# A minibinder against a Catenulispora GNAT family N-acetyltransferase

The binder covers a mixed surface on a GNAT family N-acetyltransferase from Catenulispora: a short helix with exposed hydrophobic side chains, the strands beside it, and loops carrying polar and aromatic residues. Structures and binding changes alike come from a structure prediction model's assessment of each variant, and none is measured.

Target sequence: MGTNEPPRLRGVLKEDLSAIADLEATAFGTNGLTRNALDVIFDPSGAFWLLAEDEEGVWGHSVNARGEDPHVGWILGMAVHPERQGRGWGRILLQASIDRLQDSDINVIRLLVKRTNKLAYRLYESFGFVDSGERADHFGPGEDRLVMSLLLSTEKPPKGQSSPPFPQVPVDPQDTGRTLNGVAAGPQIPRDDAQKWYS

Starting binder, 76 residues: LSYKERVKAIQRKEMRVQAIKVLEYRGEIKQKDDIAHFDELMDQLPIALNSTEEDSVDKAKKHLYNATLTIAPALF

Backbone model:
Amino acid sequence: MGTNEPPRLRGVLKEDLSAIADLEATAFGTNGLTRNALDVIFDPSGAFWLLAEDEEGVWGHSVNARGEDPHVGWILGMAVHPERQGRGWGRILLQASIDRLQDSDINVIRLLVKRTNKLAYRLYESFGFVDSGERADHFGPGEDRLVMSLLLSTEKPPKGQSSPPFPQVPVDPQDTGRTLNGVAAGPQIPRDDAQKWYS
Amino acid sequence: LSYKERVKAIQRKEMRVQAIKVLEYRGEIKQKDDIAHFDELMDQLPIALNSTEEDSVDKAKKHLYNATLTIAPALF
């Protein structure tokens, strides 16, 4: 019998990177983020990263960063362990990532999603992300991505709340362990369109 | 050296080490505009690191941060 308790969310420490690498290897095999890759991107952006755990271990994480425009935040990616998918962890991590970025003077959150990933697109729409552009060939020829943006409210969350509550029994998307697989672009500024969104 | 100058020296050393690590991932960038942006940032980094201007360490940090963000999406 697996755990019935909701996951705990917390910030990522450098000591967690080995467990996150293990999760990545379990979820994606050789396509998962290596410990070395995690070390490289953790130094500048690790303060925004989240992990999800229960008594059995680390079962989810998200990589978040402040963009080159300091008022823009990015959700670069997230992963949920295959044995925990279908239980709402992806939605929990996405909401927590939004909340984490919102707490730090960020006005817009962005992500990239592959046009053909309709499940992820609908998930992001359900959180209020809107299609705001395109990046051609982001992962190579024929690998276009949509830029989706969430405009953050100027009103702060109610006083006394520091993280979102866990959903009771959420409807989970049918995505793999990388629920935001289409979110691959970090804070890259599209040369032609970035001025409209960062100025 | 003053305390402030000793801190800056340590920061410059750490940034040079990190820059070497970040450079190892340049080959993962697929988009031409991202490659050009990465190369511009990495060209500006040693200029800032070798400068004696008051804000040179902050400029170097910014260039290195943005270069790291340029390679990060390619890893996903």
């Amino acid at each position: 019998m697996g755990t019935n308790e909701p996951p705990r969310l917390r910030g990522v420490l450098k000591e967690d990177l080995s467990a996150i690498a293990d999760l990545e290897a379990t979820a994606f095999g050789t396509n998962g983020l290596t410990r070395n890759a995690l070390d490289v991107i953790f130094d500048p952006s690790g303060a925004f990263w989240l992990l999800a755990e229960d008594e059995e271990g680390v079962w989810g994480h998200s990589v978040n960063a402040r963009g080159e425009d300091p008022h823009v935040g990015w959700i670069l990616g997230m992963a949920v362990h295959p044995e925990r998918q279908g239980r709402g962890w992806g939605r929990i991590l996405l909401q927590a990532s939004i909340d984490r970025l919102q707490d730090s003077d960020i006005n817009v959150i962005r992500l990239l999603v592959k046009r053909t990933n309709k499940l992820a697109y609908r998930l992001y729409e359900s959180f209020g992300f809107v299609d705001s552009g395109e990046r051609a060939d982001h992962f190579g020829p024929g690998e276009d991505r949509l830029v989706m943006s969430l405009l953050l409210s100027t009103e702060k969350p109610p006083k006394g709340q520091s993280s979102p509550p866990f959903p009771q029994v959420p409807v989970d998307p049918q995505d793999t362990g990388r629920t935001l697989n289409g979110v691959a672009a970090g804070p890259q500024i599209p040369r032609d369109d970035a001025q409209k969104w960062y100025s | 050296l003053s305390y402030k100058e000793r801190v800056k020296a340590i920061q410059r050393k750490e940034m040079r080490v990190q820059a070497i690590k970040v450079l190892e991932y340049r080959g993962e960038i697929k988009q031409k505009d991202d490659i050009a942006h990465f190369d511009e940032l990495m060209d500006q980094l040693p200029i800032a690191l070798n400068s004696t201007e008051e804000d040179s360490v902050d400029k170097a940090k910014k260039h290195l941060y943005n270069a790291t963000l340029t390679i990060a999406p390619a890893l996903f």

Binder helix 1 meets target Ala37 and Val40 through Gln18 and Tyr25, and the following loop reaches target His138 and Phe139. Binder helix 3 crosses target Ile41, Pro44 and Arg66 to Glu68, while the binder's terminal Phe76 rests among hydrophobic residues. Each step is built on the baseline, the best design so far, and compared with it. Replacements come in groups, so explanations are inferences.

## The loop after helix 1 and the face of helix 3

Step 1 changes glutamine 31 to isoleucine and threonine 70 to leucine. Following these replacements, predicted binding is greatly reduced. Binder Gln31, in the loop, lies against target His138, whereas Thr70 in helix 3 has no lasting contact. The variant cannot be placed reliably, so its contacts are unknown. Isoleucine removes an amide beside a polar target loop, which may be a poor trade. The baseline stays.

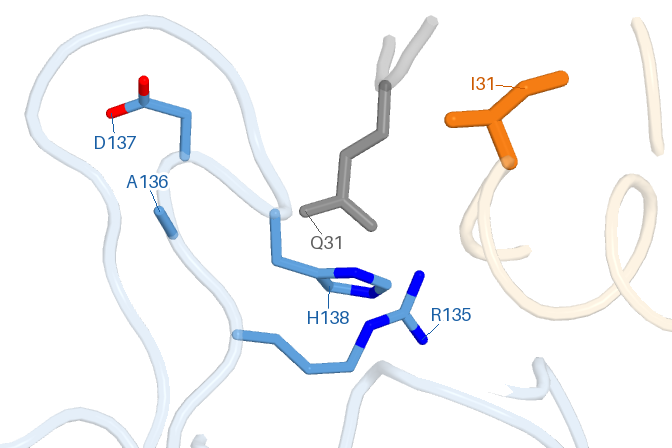
Binder glutamine 31 to isoleucine, overlaid on the earlier pose near target Arg135 to His138, with the old side chain gray, the new one orange and target residues blue. Throughout, dashed lines are the polar contacts of just the one model drawn; the description keeps to bonds found in a majority of the models.

Step 2 changes asparagine 66 to arginine and threonine 68 to leucine. The binder with this pair is predicted to fall far short of the baseline, and both are dropped. In helix 3, binder Asn66 touches target Glu68, and binder Thr68 fits against target Ile41 and Pro44. Arginine near a glutamate and leucine near a hydrophobic patch look reasonable, yet no dependable binding mode emerges. The larger side chains may crowd this face.

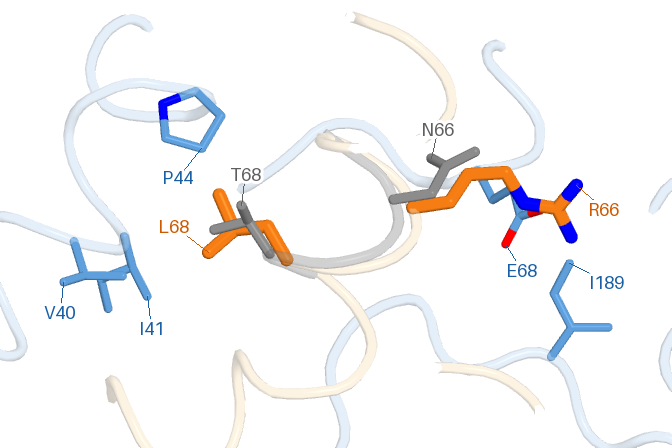
Binder threonine 68 to leucine and asparagine 66 to arginine, overlaid on the earlier pose near target Ile41, Pro44 and Glu68.

Step 3 changes glutamine 31 to glutamate and leucine 75 to arginine. This variant probably binds far worse, according to the prediction, and is set aside. Its position on the target is uncertain. Binder Leu75, at the end of helix 3, grazes target Leu33, Ala37 and Ile41, which offer nothing to balance an arginine's charge. Glutamate keeps the shape of binder Gln31 beside target His138 but loses its hydrogen-bond donor and brings a charge near target Asp137.

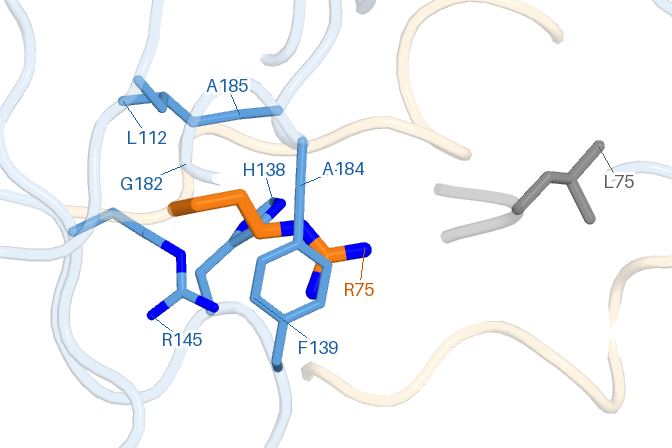
Binder leucine 75 to arginine, overlaid on the earlier pose near target Leu112, His138, Phe139 and Arg145.

## Helices 1 and 3 around the target's short helix

Step 4 changes tyrosine 25 to glutamate and threonine 70 to histidine. The modelled complex holds together much less tightly than the baseline, which is retained. Binder Tyr25 in helix 1 covers target Ala37 and Val40 and hydrogen-bonds to the Ala37 backbone. Glutamate puts a charge where the ring covered nonpolar surface, and the model finds no convincing placement. Binder Thr70 has no regular contact to lose, though histidine could still affect the fold.

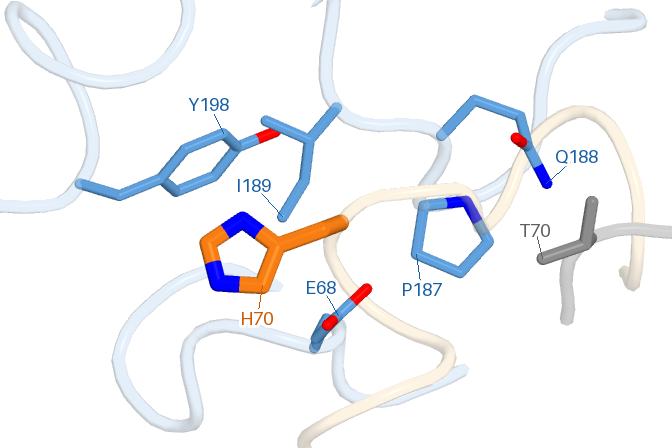
Binder threonine 70 to histidine, overlaid on the earlier pose near target Glu68, Pro187, Gln188, Ile189 and Tyr198.

Step 5 changes tyrosine 25 to glycine and alanine 72 to leucine. Next to the baseline, the variant is expected to bind far worse, and it is discarded. Glycine removes binder Tyr25's ring and hydroxyl from the target helix and tends to loosen helices. Binder Ala72, in helix 3, only brushes target Ile41 and Leu76, but that need not mean there is room for leucine. No trustworthy complex is available to distinguish these explanations.

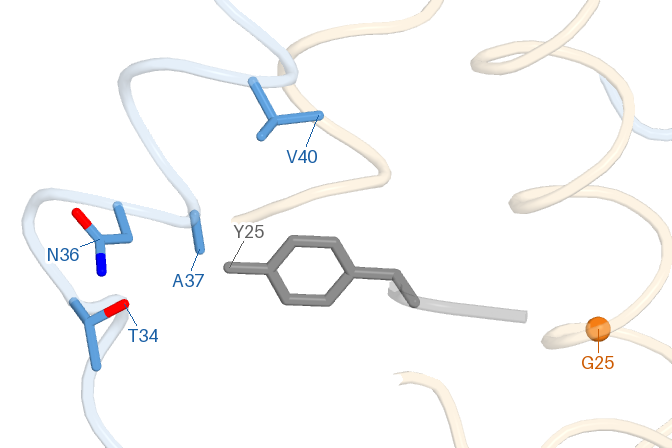
Binder tyrosine 25 to glycine, overlaid on the earlier pose near target Thr34, Asn36, Ala37 and Val40.

Step 6 changes tyrosine 25 to asparagine, leucine 69 to glutamine and phenylalanine 76 to tyrosine. Computed binding drops sharply following these replacements, and none is kept. The docking becomes uncertain. Asparagine is probably too short and polar to stand in for binder Tyr25, and glutamine makes binder Leu69's contact with target Gly67 more polar. Binder Phe76 nestles among target Leu33, Ile41, Val63, Leu76 and Gly77, where an added hydroxyl may find no partner.

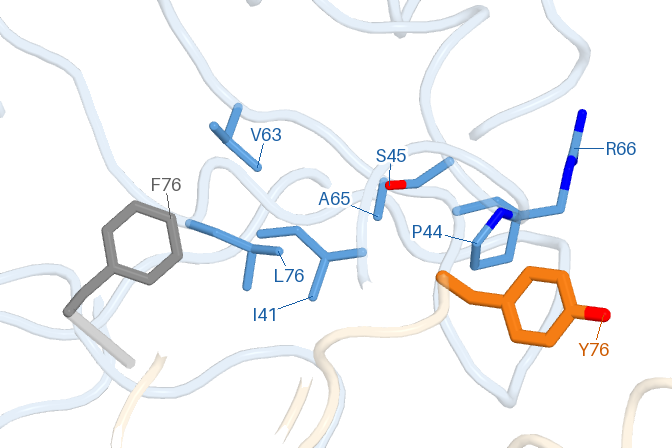
Binder phenylalanine 76 to tyrosine, overlaid on the earlier pose near target Ile41, Val63, Ala65 and Leu76.

Step 7 changes threonine 68 to tryptophan and proline 73 to isoleucine. The resulting binder underperforms the baseline by a wide predicted margin and goes no further. Tryptophan is much bulkier than binder Thr68 and may not fit against target Ile41 and Pro44. Binder Pro73 just skims target Phe139, and replacing it could reshape the end of helix 3. The variant's placement is too doubtful to tell.

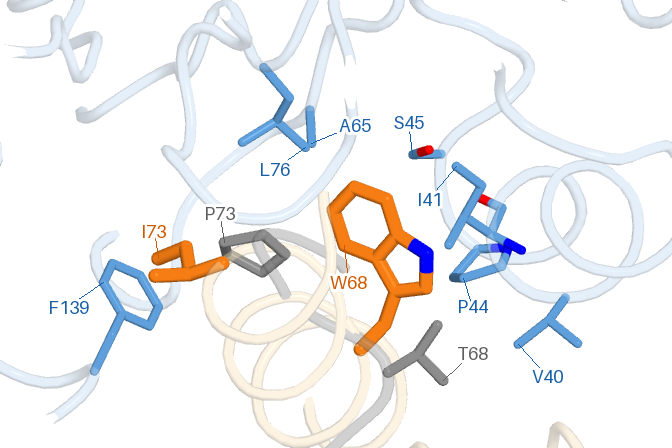
Binder proline 73 to isoleucine and threonine 68 to tryptophan, with target Ile41, Pro44, Leu76 and Phe139.

Step 8 changes isoleucine 20 to valine and glutamate 28 to asparagine. This variant probably binds better, as modelled, and becomes the baseline. Neither of these helix 1 positions holds a steady target contact before or after. The binder shifts on the target, however, and its Pro73 comes to rest against target Leu76. Trimming a side chain and removing a charge may allow a better seating, but the contacts do not show how.

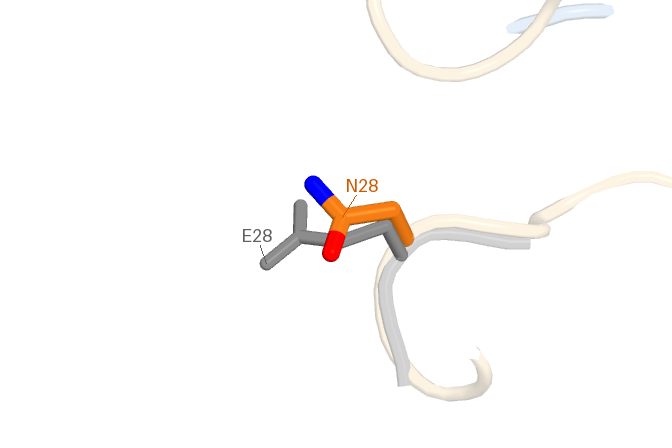
Binder glutamate 28 to asparagine, with no target residue near enough to be drawn.

## The hydrophobic patch and the Glu68 loop

Step 9 changes glutamine 18 to histidine, histidine 37 to phenylalanine and phenylalanine 76 to glutamate. The complex is predicted to be much weaker than the baseline, so the set is rejected. Binder Gln18 hydrogen-bonds to the backbone of target Val40, a reach histidine may not reproduce. Binder His37, in helix 2, hydrogen-bonds to target Glu68, which phenylalanine's side chain cannot do. Glutamate also offers a charge to the greasy site of binder Phe76. No credible arrangement results.

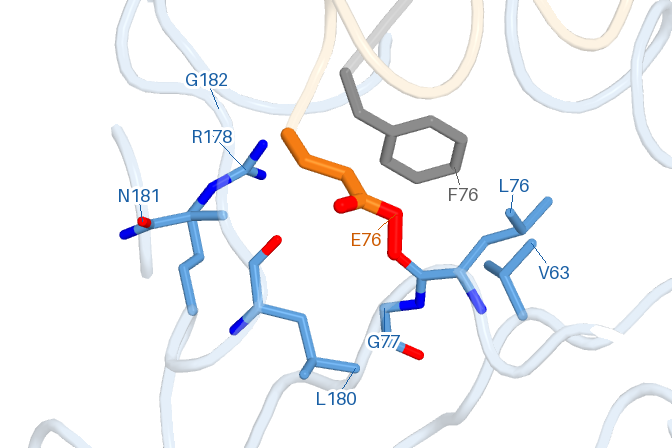
Binder phenylalanine 76 to glutamate, with target Val63, Leu76, Gly77 and Arg178.

Step 10 changes isoleucine 71 to aspartate and alanine 72 to phenylalanine. Compared with the baseline, expected binding is far poorer, and the baseline stands. Binder Ile71 lightly touches target Val40, and binder Ala72 now sits against target Ile41. Aspartate suits neither a helix nor a nonpolar neighbour, while phenylalanine, like leucine earlier, may overfill alanine's space. The model cannot settle where this variant sits.

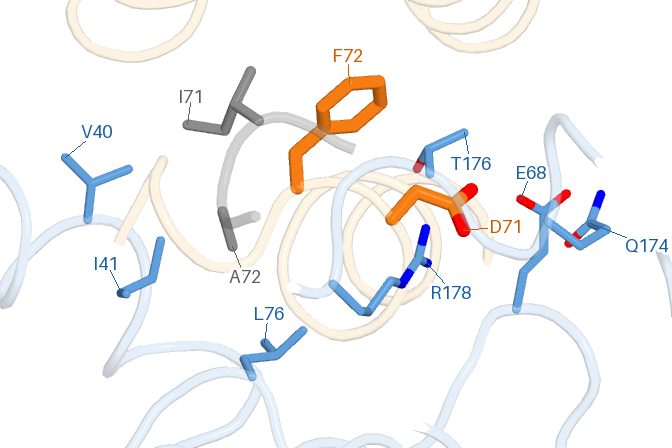
Binder alanine 72 to phenylalanine and isoleucine 71 to aspartate, overlaid on the earlier pose near target Val40, Ile41 and Leu76.

Step 11 changes threonine 68 to leucine, leucine 69 to arginine and proline 73 to arginine. Following these replacements, modelled binding is strongly reduced, and they are abandoned. Binder Thr68 is again enlarged against target Ile41 and Pro44. Long, charged side chains also replace binder Leu69 against target Gly67 and binder Pro73 against target Leu76. The variant has no well-defined placement, consistent with this face needing close, uncharged contacts.

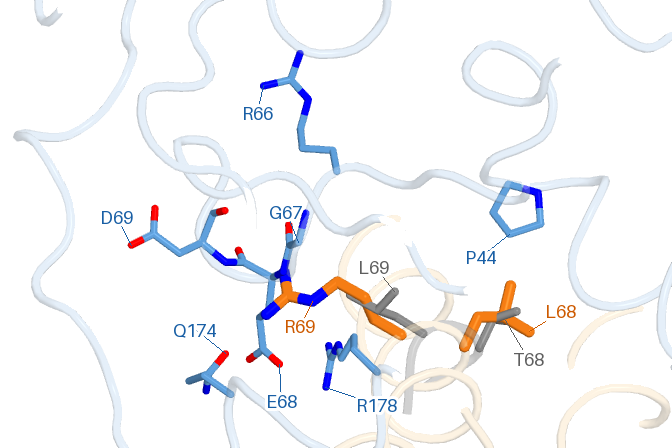
Binder leucine 69 to arginine and threonine 68 to leucine, overlaid on the earlier pose near target Pro44, Arg66, Gly67 and Glu68.

## The target's His138 loop and C-terminal segment

Step 12 changes glutamine 31 to asparagine and proline 46 to leucine. The binder with this pair is predicted to outbind the baseline and takes its place. Binder Gln31 only grazes target Arg135 to His138 in the baseline, whereas the shorter Asn31 hydrogen-bonds to the Ala136 backbone. Unlike the isoleucine and glutamate tried earlier, it retains a neutral amide.

In helix 2, binder Pro46 has no consistent contact, but Leu46 lies against target Lys196 and Trp197, and removing proline may also steady the helix. Binder Val20 and Leu49 join it around target Trp197, and binder Leu69 gains contact with target Glu68. Either replacement could account for the gain.

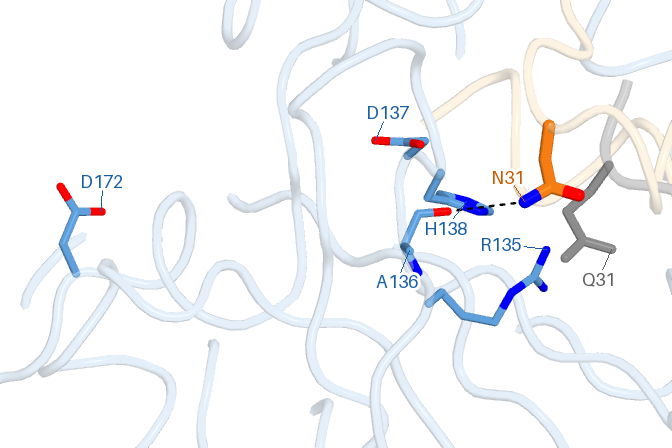
Binder glutamine 31 to asparagine, with target Arg135, Ala136, Asp137 and His138.

Step 13 changes leucine 23 to isoleucine, leucine 41 to asparagine and leucine 45 to phenylalanine. The prediction is that this variant probably binds far worse, and it is not adopted. In helix 1, binder Ile23 keeps leucine's contact with target Trp197 but loses target Ile189. In helix 2, binder Asn41 gives up a faint contact with target Glu68, and binder Phe45 still meets target Trp197 while binder Leu49 loses it. Altered shapes around the tryptophan, or poorer packing within the binder, may be responsible.

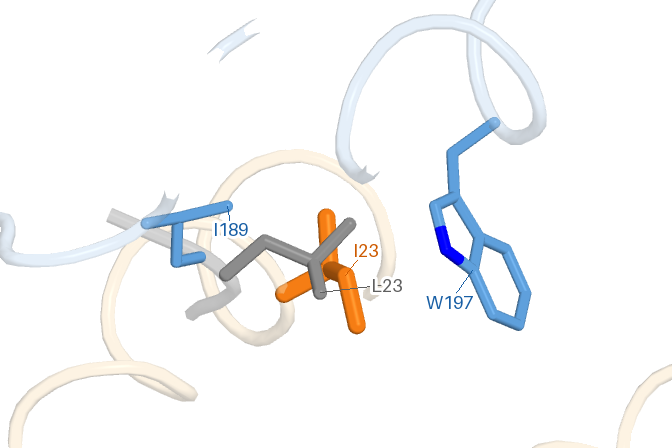
Binder leucine 23 to isoleucine, with target Ile189 and Trp197.

Step 14 changes leucine 1 to methionine, glutamine 18 to arginine and proline 73 to methionine. The computed complex is much tighter than the baseline, and all three are carried forward. Binder position 1 makes no stable contact either way, and binder Arg18 preserves the hydrogen bond to the target Val40 backbone.

Binder Met73 trades proline's contact with target Leu76 for one with Trp74, and its backbone hydrogen-bonds to target His138. Flexible and uncharged, methionine may fit where branched isoleucine or charged arginine would not, though its contribution is not isolated. Binder Asn31 adds a hydrogen bond to the target Asp137 backbone and contact with His138, while binder Lys30 leaves target Gly140.

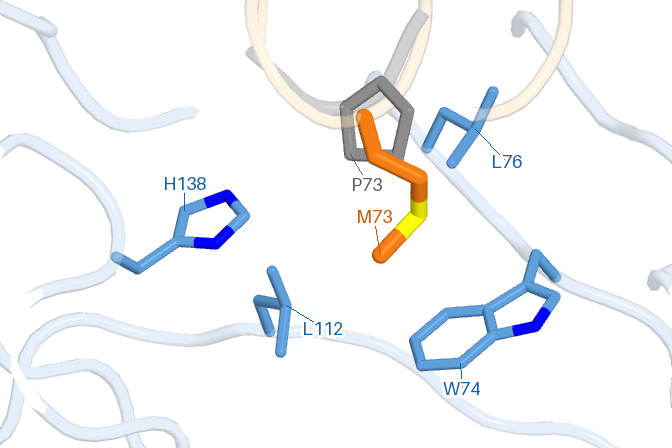
Binder proline 73 to methionine, with target Trp74, Leu76, Leu112 and His138.

Step 15 changes glutamate 24 to leucine and leucine 46 to histidine. Next to the baseline, the variant is predicted to bind far worse, and neither replacement is kept. Binder Glu24, in helix 1, touches target Pro187 and shares a backbone hydrogen bond with target Gln188. The binder now shifts, and its Leu24 meets target Leu76 instead. Binder His46 leaves target Lys196 and Trp197 for Asn36 and Asp39, hydrogen-bonding to the latter.

Binder Arg16 also loses target Trp197, binder Asn28 its bond to the target Ala184 backbone, and binder Lys30 target Phe139. The new contacts apparently cannot compensate for the loosened hold on the C-terminal segment.

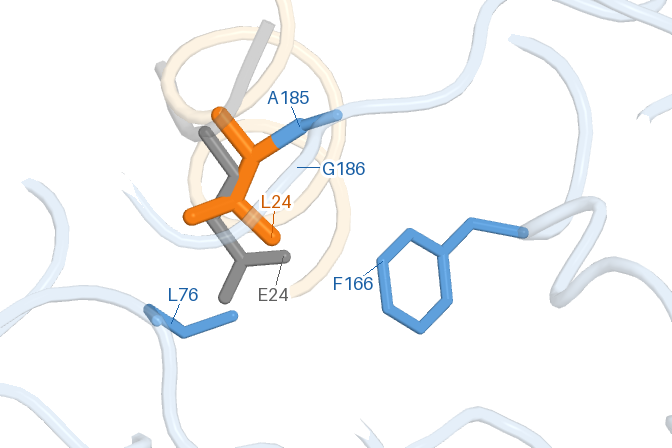
Binder glutamate 24 to leucine, with the old binder overlaid on the new pose near target Leu76, Phe166, Ala185 and Gly186.

## The whole interface

The best design comes from step 14 and combines the replacements of steps 8, 12 and 14. Its interface is modelled with confidence, and its predicted binding is far better than the start's.

Final binder: MSYKERVKAIQRKEMRVRAVKVLEYRGNIKNKDDIAHFDELMDQLLIALNSTEEDSVDKAKKHLYNATLTIAMALF

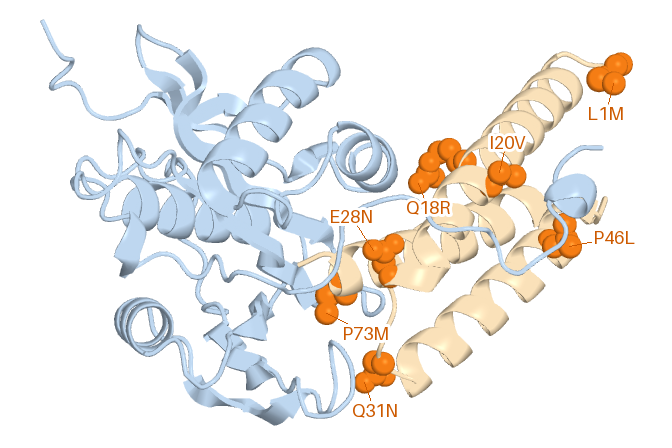
The whole final complex, with the target pale blue, the binder pale orange and side chains that differ from the start as orange spheres.

The predictions favor hydrophobic cover in two places. On the target's short helix and neighbouring strands, this comes from binder Tyr25 over Ala37 and Val40, binder Phe76 among Leu33, Ile41, Val63 and Leu76, and binder Met73 against Trp74. Binder Tyr65 and Leu69 extend it along target Arg66 to Glu68, with small side chains at binder positions 68 and 72 against target Ile41. Around target Trp197, it comes from binder Ala19, Val20, Met42, Leu45, Leu46 and Leu49.

They also favor polar groups that reach the target's backbone: binder Arg18 to Val40, Asn28 to Ala184, and Asn31 to Ala136 and Asp137. Binder Glu24 lies along target Pro187 and Gln188, binder His37 bonds to target Glu68, and binder Asp34 forms a salt bridge with target Arg135.

With the caution that no replacement is tested alone, the predictions argue against removing the binder's ring at position 25, adding bulk at 68 or 72, placing polar or charged groups at 69 or 76, and disturbing the leucines around target Trp197.